# Shaping a nanobody interface against a FeoA-like protein

The target is a bacterial ferrous iron transporter FeoA-like domain-containing protein: MKRLSEIKIGKTVVIHSFEKDEIFIKLMEMGCIPGEKVKVEQIAPLGDPISISVSGYNLSLRINEAEKILVEEI

The starting binder is a 118-residue nanobody: EVQLVESGGGVVQPGGSLRLSCAASGFTFSDYIMYWYRQAAGIERELIATISRSGEIVYVDSVKGRFTISRDNSENTMYLQMNSLRAEDTGLYYCARLDFSNGPSHYWGQGTLVTVSS

Modelled complex:
């Protein structure tokens, strides 16, 4: 099991869980919940932020947010 | 044409139980992430539970161990079993569907009222 911050561009993974943090409530409301697929679309030149696609749309995450999202590789 | 209709609310004493239902129509229910929210008087709606398209479940801490979300895709219905109810659980309970057409947003039902009082 890996952290979303460790996933390379172009890879699709499944969200498993979050390390507990109340800031992830907003991500959950936006469809970033366990069981949903996520694809890493872009990584900014400095490695932060990253762009992911999830549930039919793209969003940007800071790397410290992505570190707290546990994923299963497909 | 999309409808979400909550039911099962009522008045109950502290420590009691209620089972809420969210009947869905007008869309392919199994294709959507579903949510339960509640709203006490004078405050914003708060997320309490969500269930993914694959059936994975998340609860907020205030309801863990007391509430159970489930879905029955063959009946187009989501449920919320509420046990060990407390006065602070009083409020209007909404089900919601996540929509994507203009970015993530929610389609809301009308709500069902839960009152926990002695």
């Amino acid at each position: 099991m890996k952290r979303l911050s460790e996933i390379k561009i172009g890879k699709t993974v499944v969200i498993h869980s979050f390390e507990k943090d109340e800031i992830f409530i907003k991500l959950m409301e936006m469809g970033c919940i366990p069981g949903e697929k996520v694809k890493v679309e872009q990584i900014a030149p400095l490695g932060d932020p990253i762009s992911i696609s999830v549930s039919g749309y793209n969003l940007s995450l800071r790397i410290n947010e992505a570190e707290k999202i546990l994923v299963e590789e497909i | 044409e999309v409808q979400l209709v909550e039911s099962g609310g009522g008045v109950v004493q502290p420590g009691g139980s209620l089972r809420l239902s969210c009947a869905a129509s007008g869309f392919t229910f199994s294709d959507y992430i579903m949510y339960w929210y509640r709203q006490a008087a004078g405050i914003e709606r708060e997320l309490i539970a969500t269930i993914s398209r694959s059936g994975e479940i998340v609860y907020v801490d205030s309801v863990k161990g007391r509430f159970t979300i489930s879905r029955d895709n063959s009946e187009n219905t989501m449920y919320l079993q509420m046990n060990s109810l407390r006065a602070e659980d009083t409020g209007l309970y909404y089900c919601a569907r996540l929509d994507f057409s203009n970015g993530p947003s929610h389609y809301w039902g009308q709500g069902t009222l839960v009152t926990v009082s002695s």

The site spans helical target residues (D21, E22, I25, M28, E29, M30), loop residues (G31, I33, P34, S55) and strand residues (G35, E36, Y57). Numbering is sequential along each chain, and residues belong to the binder unless assigned to the target. All structures and binding effects here are computed, and none has been measured.

Each candidate is built on and compared with the reference, the best design so far. Its mutations carry forward only if it becomes the new reference.

## CDR2 and the target's helical face

The first candidate carries V58W, and predicted affinity rises sharply. Valine in this CDR2 position reaches only target M28 and P34. Tryptophan keeps both, extends over target I25 and D21, and hydrogen-bonds to that aspartate. Its broad ring probably buries nonpolar surface that valine leaves exposed. Framework L47 also meets target I25, and R53 gains a hydrogen bond to target S55. This candidate becomes the reference.

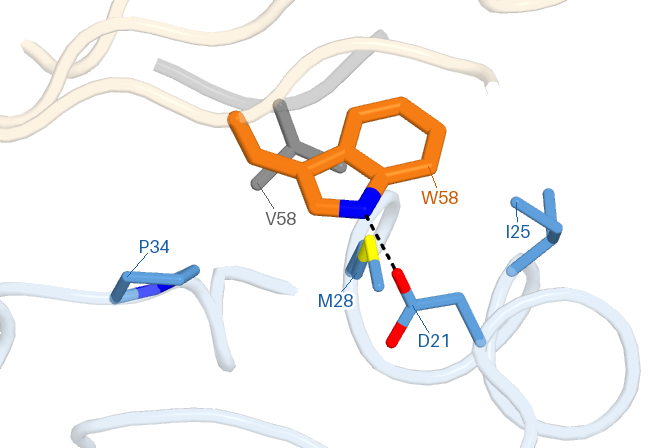
V58W, with the old side chain in gray, the new in orange, and target D21, I25, M28 and P34 in blue. These views use one predicted model apiece and draw its polar contacts as dashes; the text goes by what most predictions agree on, which may be fewer bonds.

W58M+F100N+P104Y is computed to be strongly unfavorable. Methionine gives up target D21 and I25. In CDR3, N100 hydrogen-bonds to the backbone of target S55, but positions 100 and 104 both lose target Y57. Thinner packing in either area could be responsible.

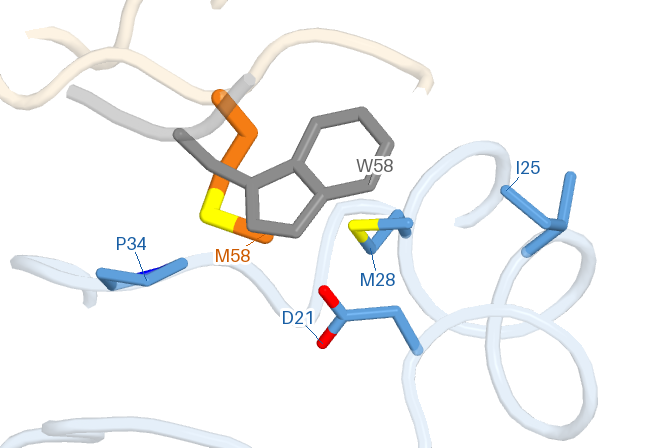
W58M beside target D21, I25, M28 and P34.

## The patches around target E36 and Y57

With F100T, predicted affinity is essentially unchanged. Phenylalanine rests against target S55 and Y57; threonine keeps the tyrosine contact and hydrogen-bonds to the serine's backbone, while R53 loses its bond to that serine. An aromatic ring seems dispensable here. The reference retains F100.

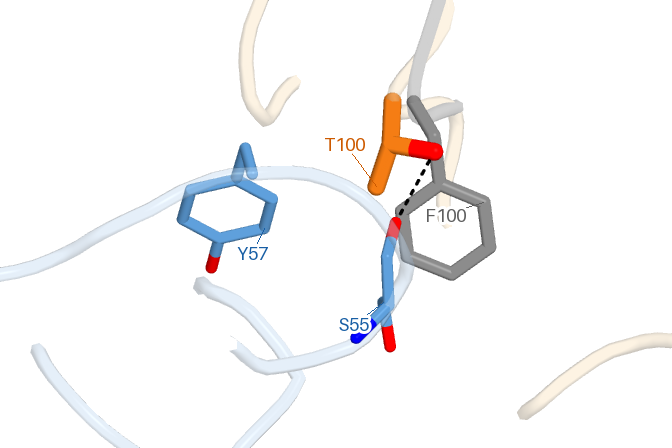
F100T with target S55 and Y57.

Predicted affinity falls with I33V+R53H+F100S. The shorter valine in CDR1 loses target G31, histidine replaces the salt bridge to target E36 with a hydrogen bond, and S100 leaves target S55. Hydrogen bonds from Y35 to target E29 and from W58 to target D21 also disappear, so the cost may be widely spread.

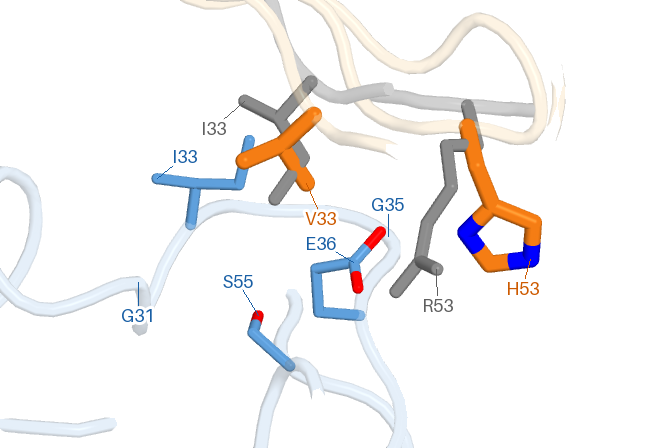
I33V+R53H among target G31, I33, G35, E36 and S55.

For I51L+S52R+F100L, predicted affinity falls steeply. The model finds no reliable binding arrangement, leaving no new contacts to interpret. In the reference, the small S52 lies against target I33, G35 and E36, where arginine plausibly lacks room.

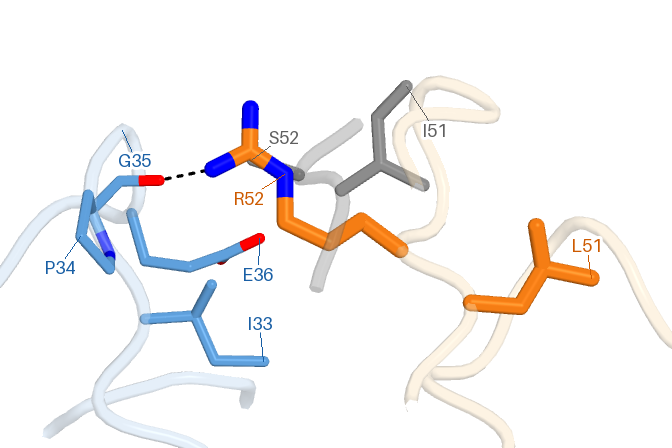
I51L+S52R near target I33, P34, G35 and E36.

The CDR3 combination F100P+P104L+H106R is computed to be unfavorable. P100 only grazes target Y57, and L104 keeps target M30 but loses the tyrosine. R106 adds a hydrogen bond to the backbone of target E29, and L98 reaches target Y57, but these gains apparently do not offset the lost packing.

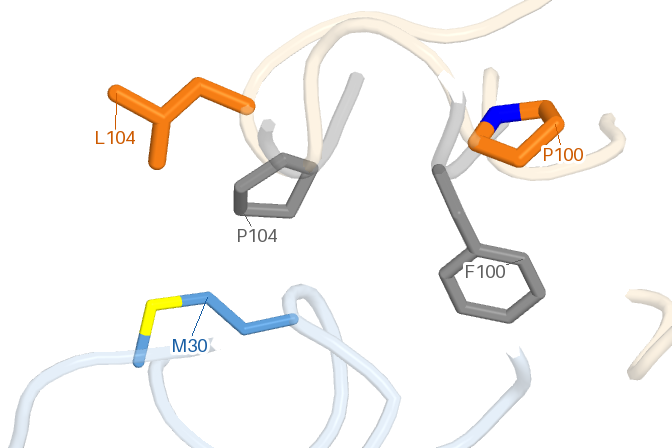
F100P+P104L near target M30, with the old binder superimposed on the new pose.

## CDR1 and the surrounding contacts

Y35K+I51Y+P104L makes predicted affinity fall sharply, and the binder cannot be placed with confidence. In the reference, Y35 lies against target M28 and E29 and hydrogen-bonds to the backbone of target M28, E29 and G31. A flexible lysine is unlikely to reproduce this, though its effect is not isolated.

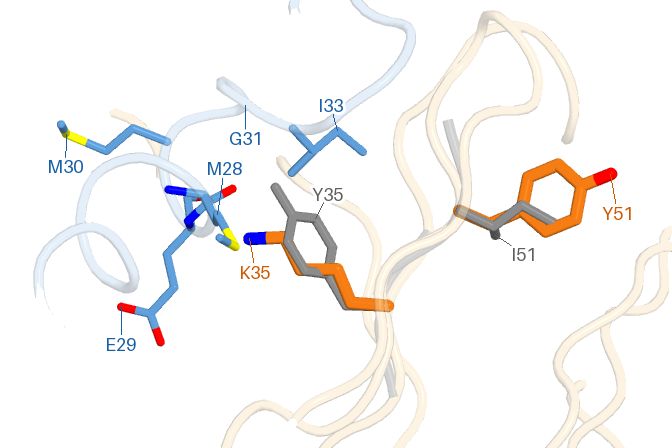
Y35K+I51Y superimposed on the reference pose, with target M28, E29, M30, G31 and I33.

I33P+W58F+F100I leaves predicted affinity about level, so the reference stands. P33 loses target G31, and I100 holds target Y57 but not S55. F58 gives up target D21 and I25, yet keeps target M28 and P34 and adds target F24. Another aromatic ring may therefore substitute for tryptophan, at least in this combination.

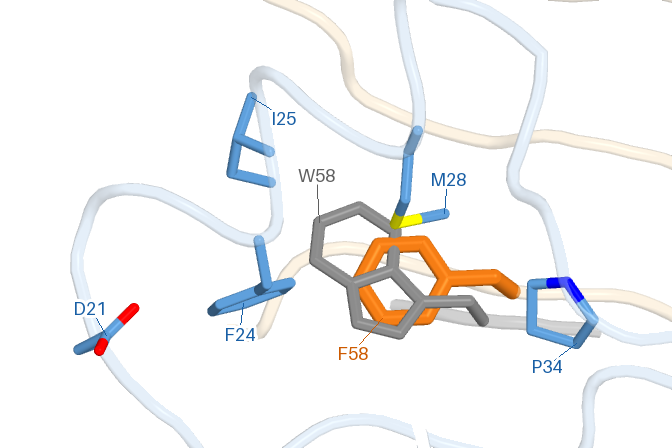
W58F with target D21, F24, I25, M28 and P34.

I33Q+R53D+P104M is computed to be highly unfavorable and yields no dependable complex. Aspartate would put a negative charge near target E36, formerly arginine's salt-bridge partner, and glutamine would bring a polar group against target I33. Both explanations are inferred from the old contacts.

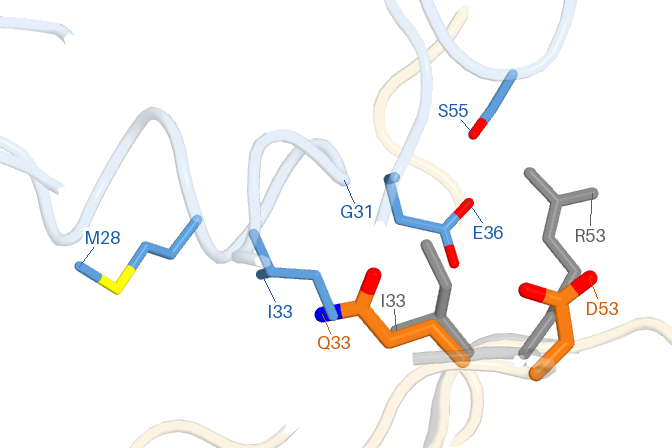
I33Q+R53D overlaid on the reference pose, with target M28, G31, I33, E36 and S55.

With Y35F+L98N+P104Q, predicted affinity falls a long way. Phenylalanine still lies against target M28 and E29 but, lacking the hydroxyl, loses tyrosine's hydrogen bonds to the target backbone. N98 remains marginal, while Q104 leaves target Y57 and only brushes target K26 and M30. The hydroxyl probably matters, although looser CDR3 packing may contribute.

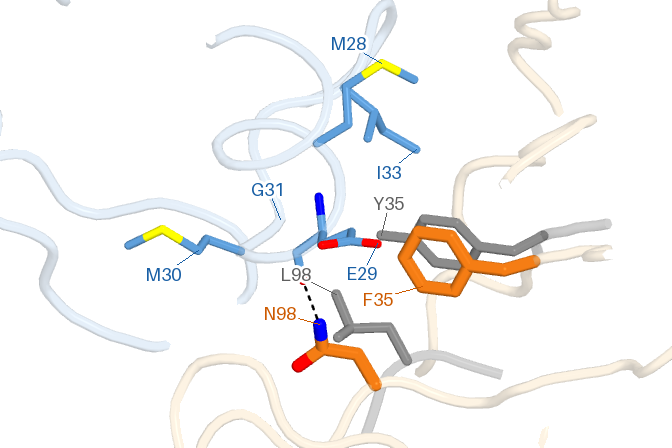
Y35F+L98N beside target M28, E29, M30, G31 and I33.

## CDR2 along target P34, G35 and E36

E56V+I57P+F100T is computed to be favorable and becomes the reference. Valine covers target P34 and G35 as glutamate did, P57 makes a glancing contact with target P34, and T100 retains target Y57. These similar contacts do not explain the gain. Since F100T alone is neutral, removing a charge near target E36 or stiffening CDR2 with proline may be the cause.

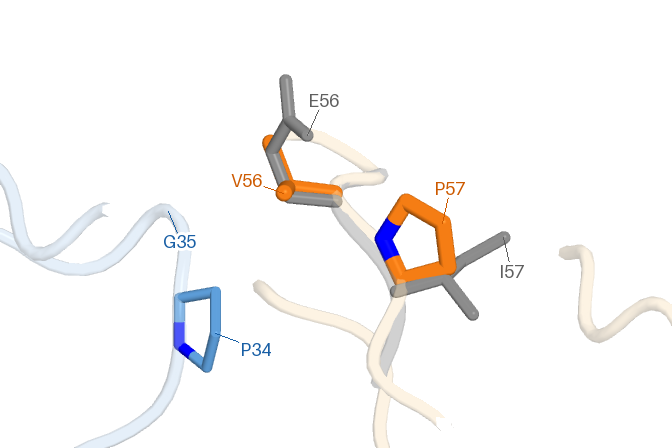
E56V+I57P alongside target P34 and G35.

Predicted affinity falls sharply for I51T+S52Y+P104W, whose placement on the target is uncertain. Large rings replace S52, which sits against target G35 and E36, and P104, which sits against target M30 and Y57. Crowding is plausible at either position.

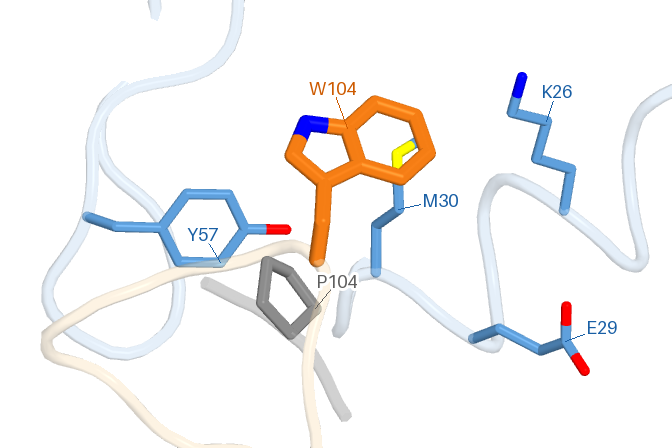
P104W with target K26, E29, M30 and Y57.

S52F+W58Y+L98H is computed to be very unfavorable, again without a trustworthy pose. It replaces the tryptophan bonded to target D21 and the leucine touching target M30. However, every candidate that enlarges S52 shares this outcome, which suggests a tight space there, though none changes it alone.

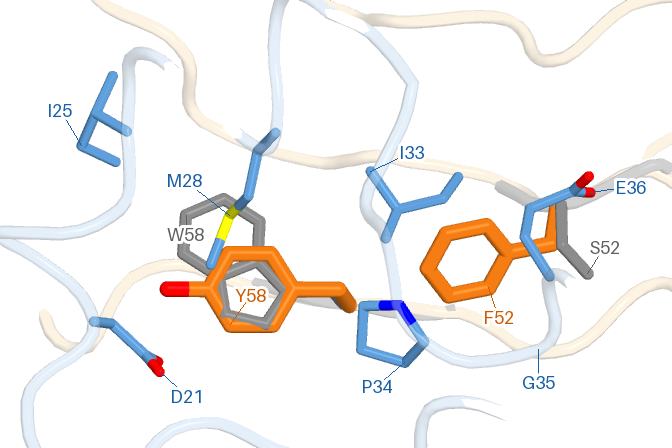
S52F+W58Y placed on the reference pose, with target D21, I25, M28, I33, P34, G35 and E36.

With F29L+I51Y+R53S, predicted affinity rises, and all three mutations enter the reference. Serine trades the salt bridge to target E36 for a hydrogen bond and preserves the backbone bond. S54 and T100 gain hydrogen bonds to the backbone of target G35 and S55, respectively. Position 29 still has no stable contact, and position 51 still only skims target I33. CDR2 may settle more closely, but no single mutation can take the credit.

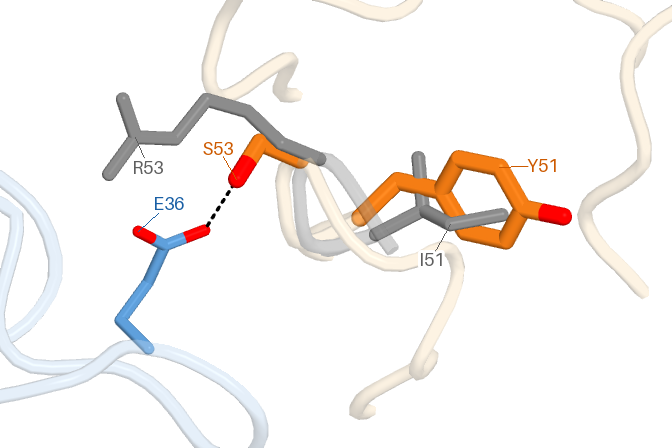
I51Y+R53S near target E36.

## The CDR2 and CDR3 flanks

I33A+W58V+P104L is computed to be unfavorable. Alanine loses target G31 and E36, valine loses target D21 and I25, and leucine retains only a faint contact with target M30. T100 also lets go of target S55 and Y57. Reduced coverage across all three loops is the likely cause.

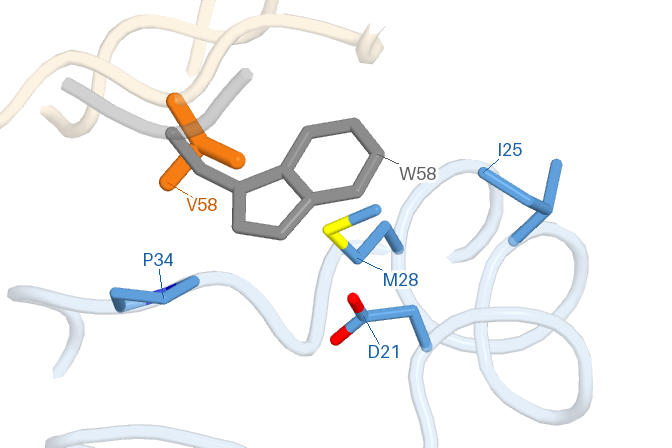
W58V with target D21, I25, M28 and P34.

P104V is computed to be roughly neutral and is not carried forward. Valine contacts target M30 and Y57 just as proline does, and H106 adds a hydrogen bond to the backbone of target E29. A compact nonpolar side chain appears sufficient, with or without proline's ring.

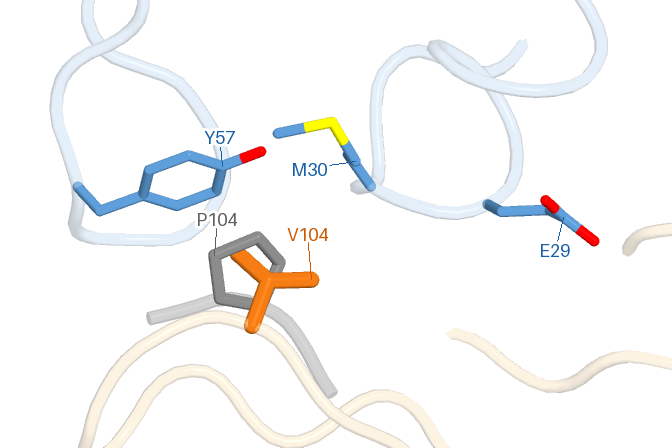
P104V beside target E29, M30 and Y57.

For I33V+S53Y+V56G, predicted affinity falls steeply. V33 retains only target I33, Y53 loses the hydrogen bonds to target E36, and glycine leaves target P34 and G35. W58 also loses its bond to target D21. S52 and S54 now hydrogen-bond to target E36, apparently too little to compensate.

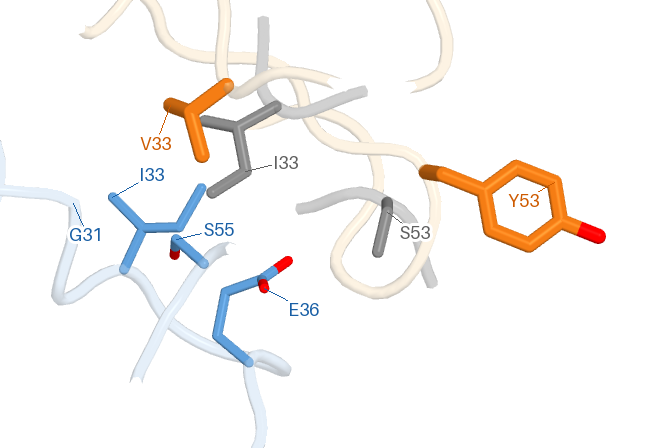
I33V+S53Y among target G31, I33, E36 and S55.

V56W+W58I+P104M is computed to be strongly unfavorable. W56 keeps valine's contacts and adds target H16, but I58 holds only target P34, and M104 and T100 lose their contacts. Added bulk at position 56 does not seem to replace the packing lost on the helix and at CDR3.

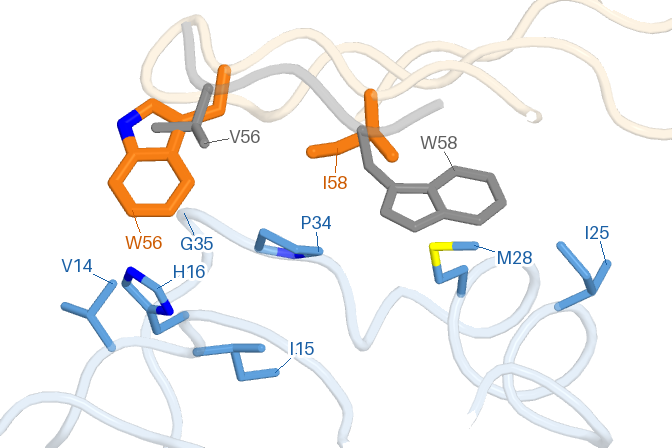
V56W+W58I with target V14, I15, H16, I25, M28, P34 and G35.

## What this target asks of a binder

The best design overall carries F29L+I51Y+R53S+E56V+I57P+V58W+F100T. Its interface is modelled with confidence, and its predicted affinity is far above that of the start.

Its sequence is: EVQLVESGGGVVQPGGSLRLSCAASGFTLSDYIMYWYRQAAGIERELIATYSSSGVPWYVDSVKGRFTISRDNSENTMYLQMNSLRAEDTGLYYCARLDTSNGPSHYWGQGTLVTVSS

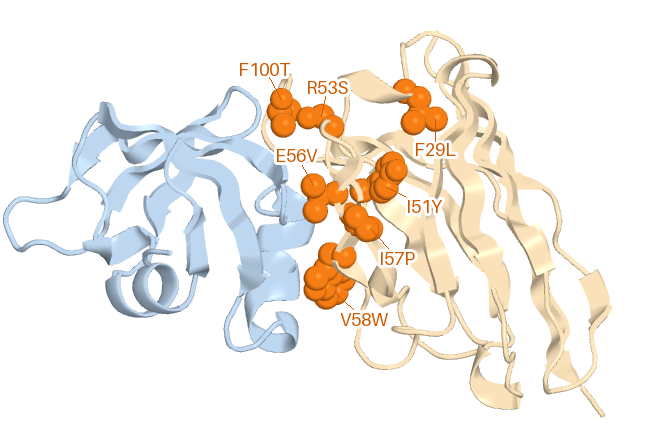
The whole final complex, with the target in pale blue, the binder in pale orange, and side chains that differ from the start as orange spheres.

The predictions favor tryptophan at position 58, covering target I25, M28 and P34 while hydrogen-bonding to target D21. This is the only gain traced to a single mutation; phenylalanine is tolerated in one combination. They also favor keeping Y35, whose hydroxyl reaches the target backbone, and a nonpolar residue such as isoleucine at position 33. Framework Y37 hydrogen-bonds to target E29 but is never varied.

Along target P34, G35 and E36, the preferred CDR2 has small polar serines at positions 52 to 54, followed by valine at 56 and proline at 57. A salt bridge to target E36 appears unnecessary. Against target M30 and Y57, proline or valine suits position 104, while position 100 accepts threonine or phenylalanine.

The predictions disfavor candidates with bulk at position 52, aspartate or tyrosine at 53, no hydroxyl at 35, a nonaromatic residue at 58, or a side chain larger than valine at 104. Most of these cautions come from combined mutations, so they are less certain than the single substitutions.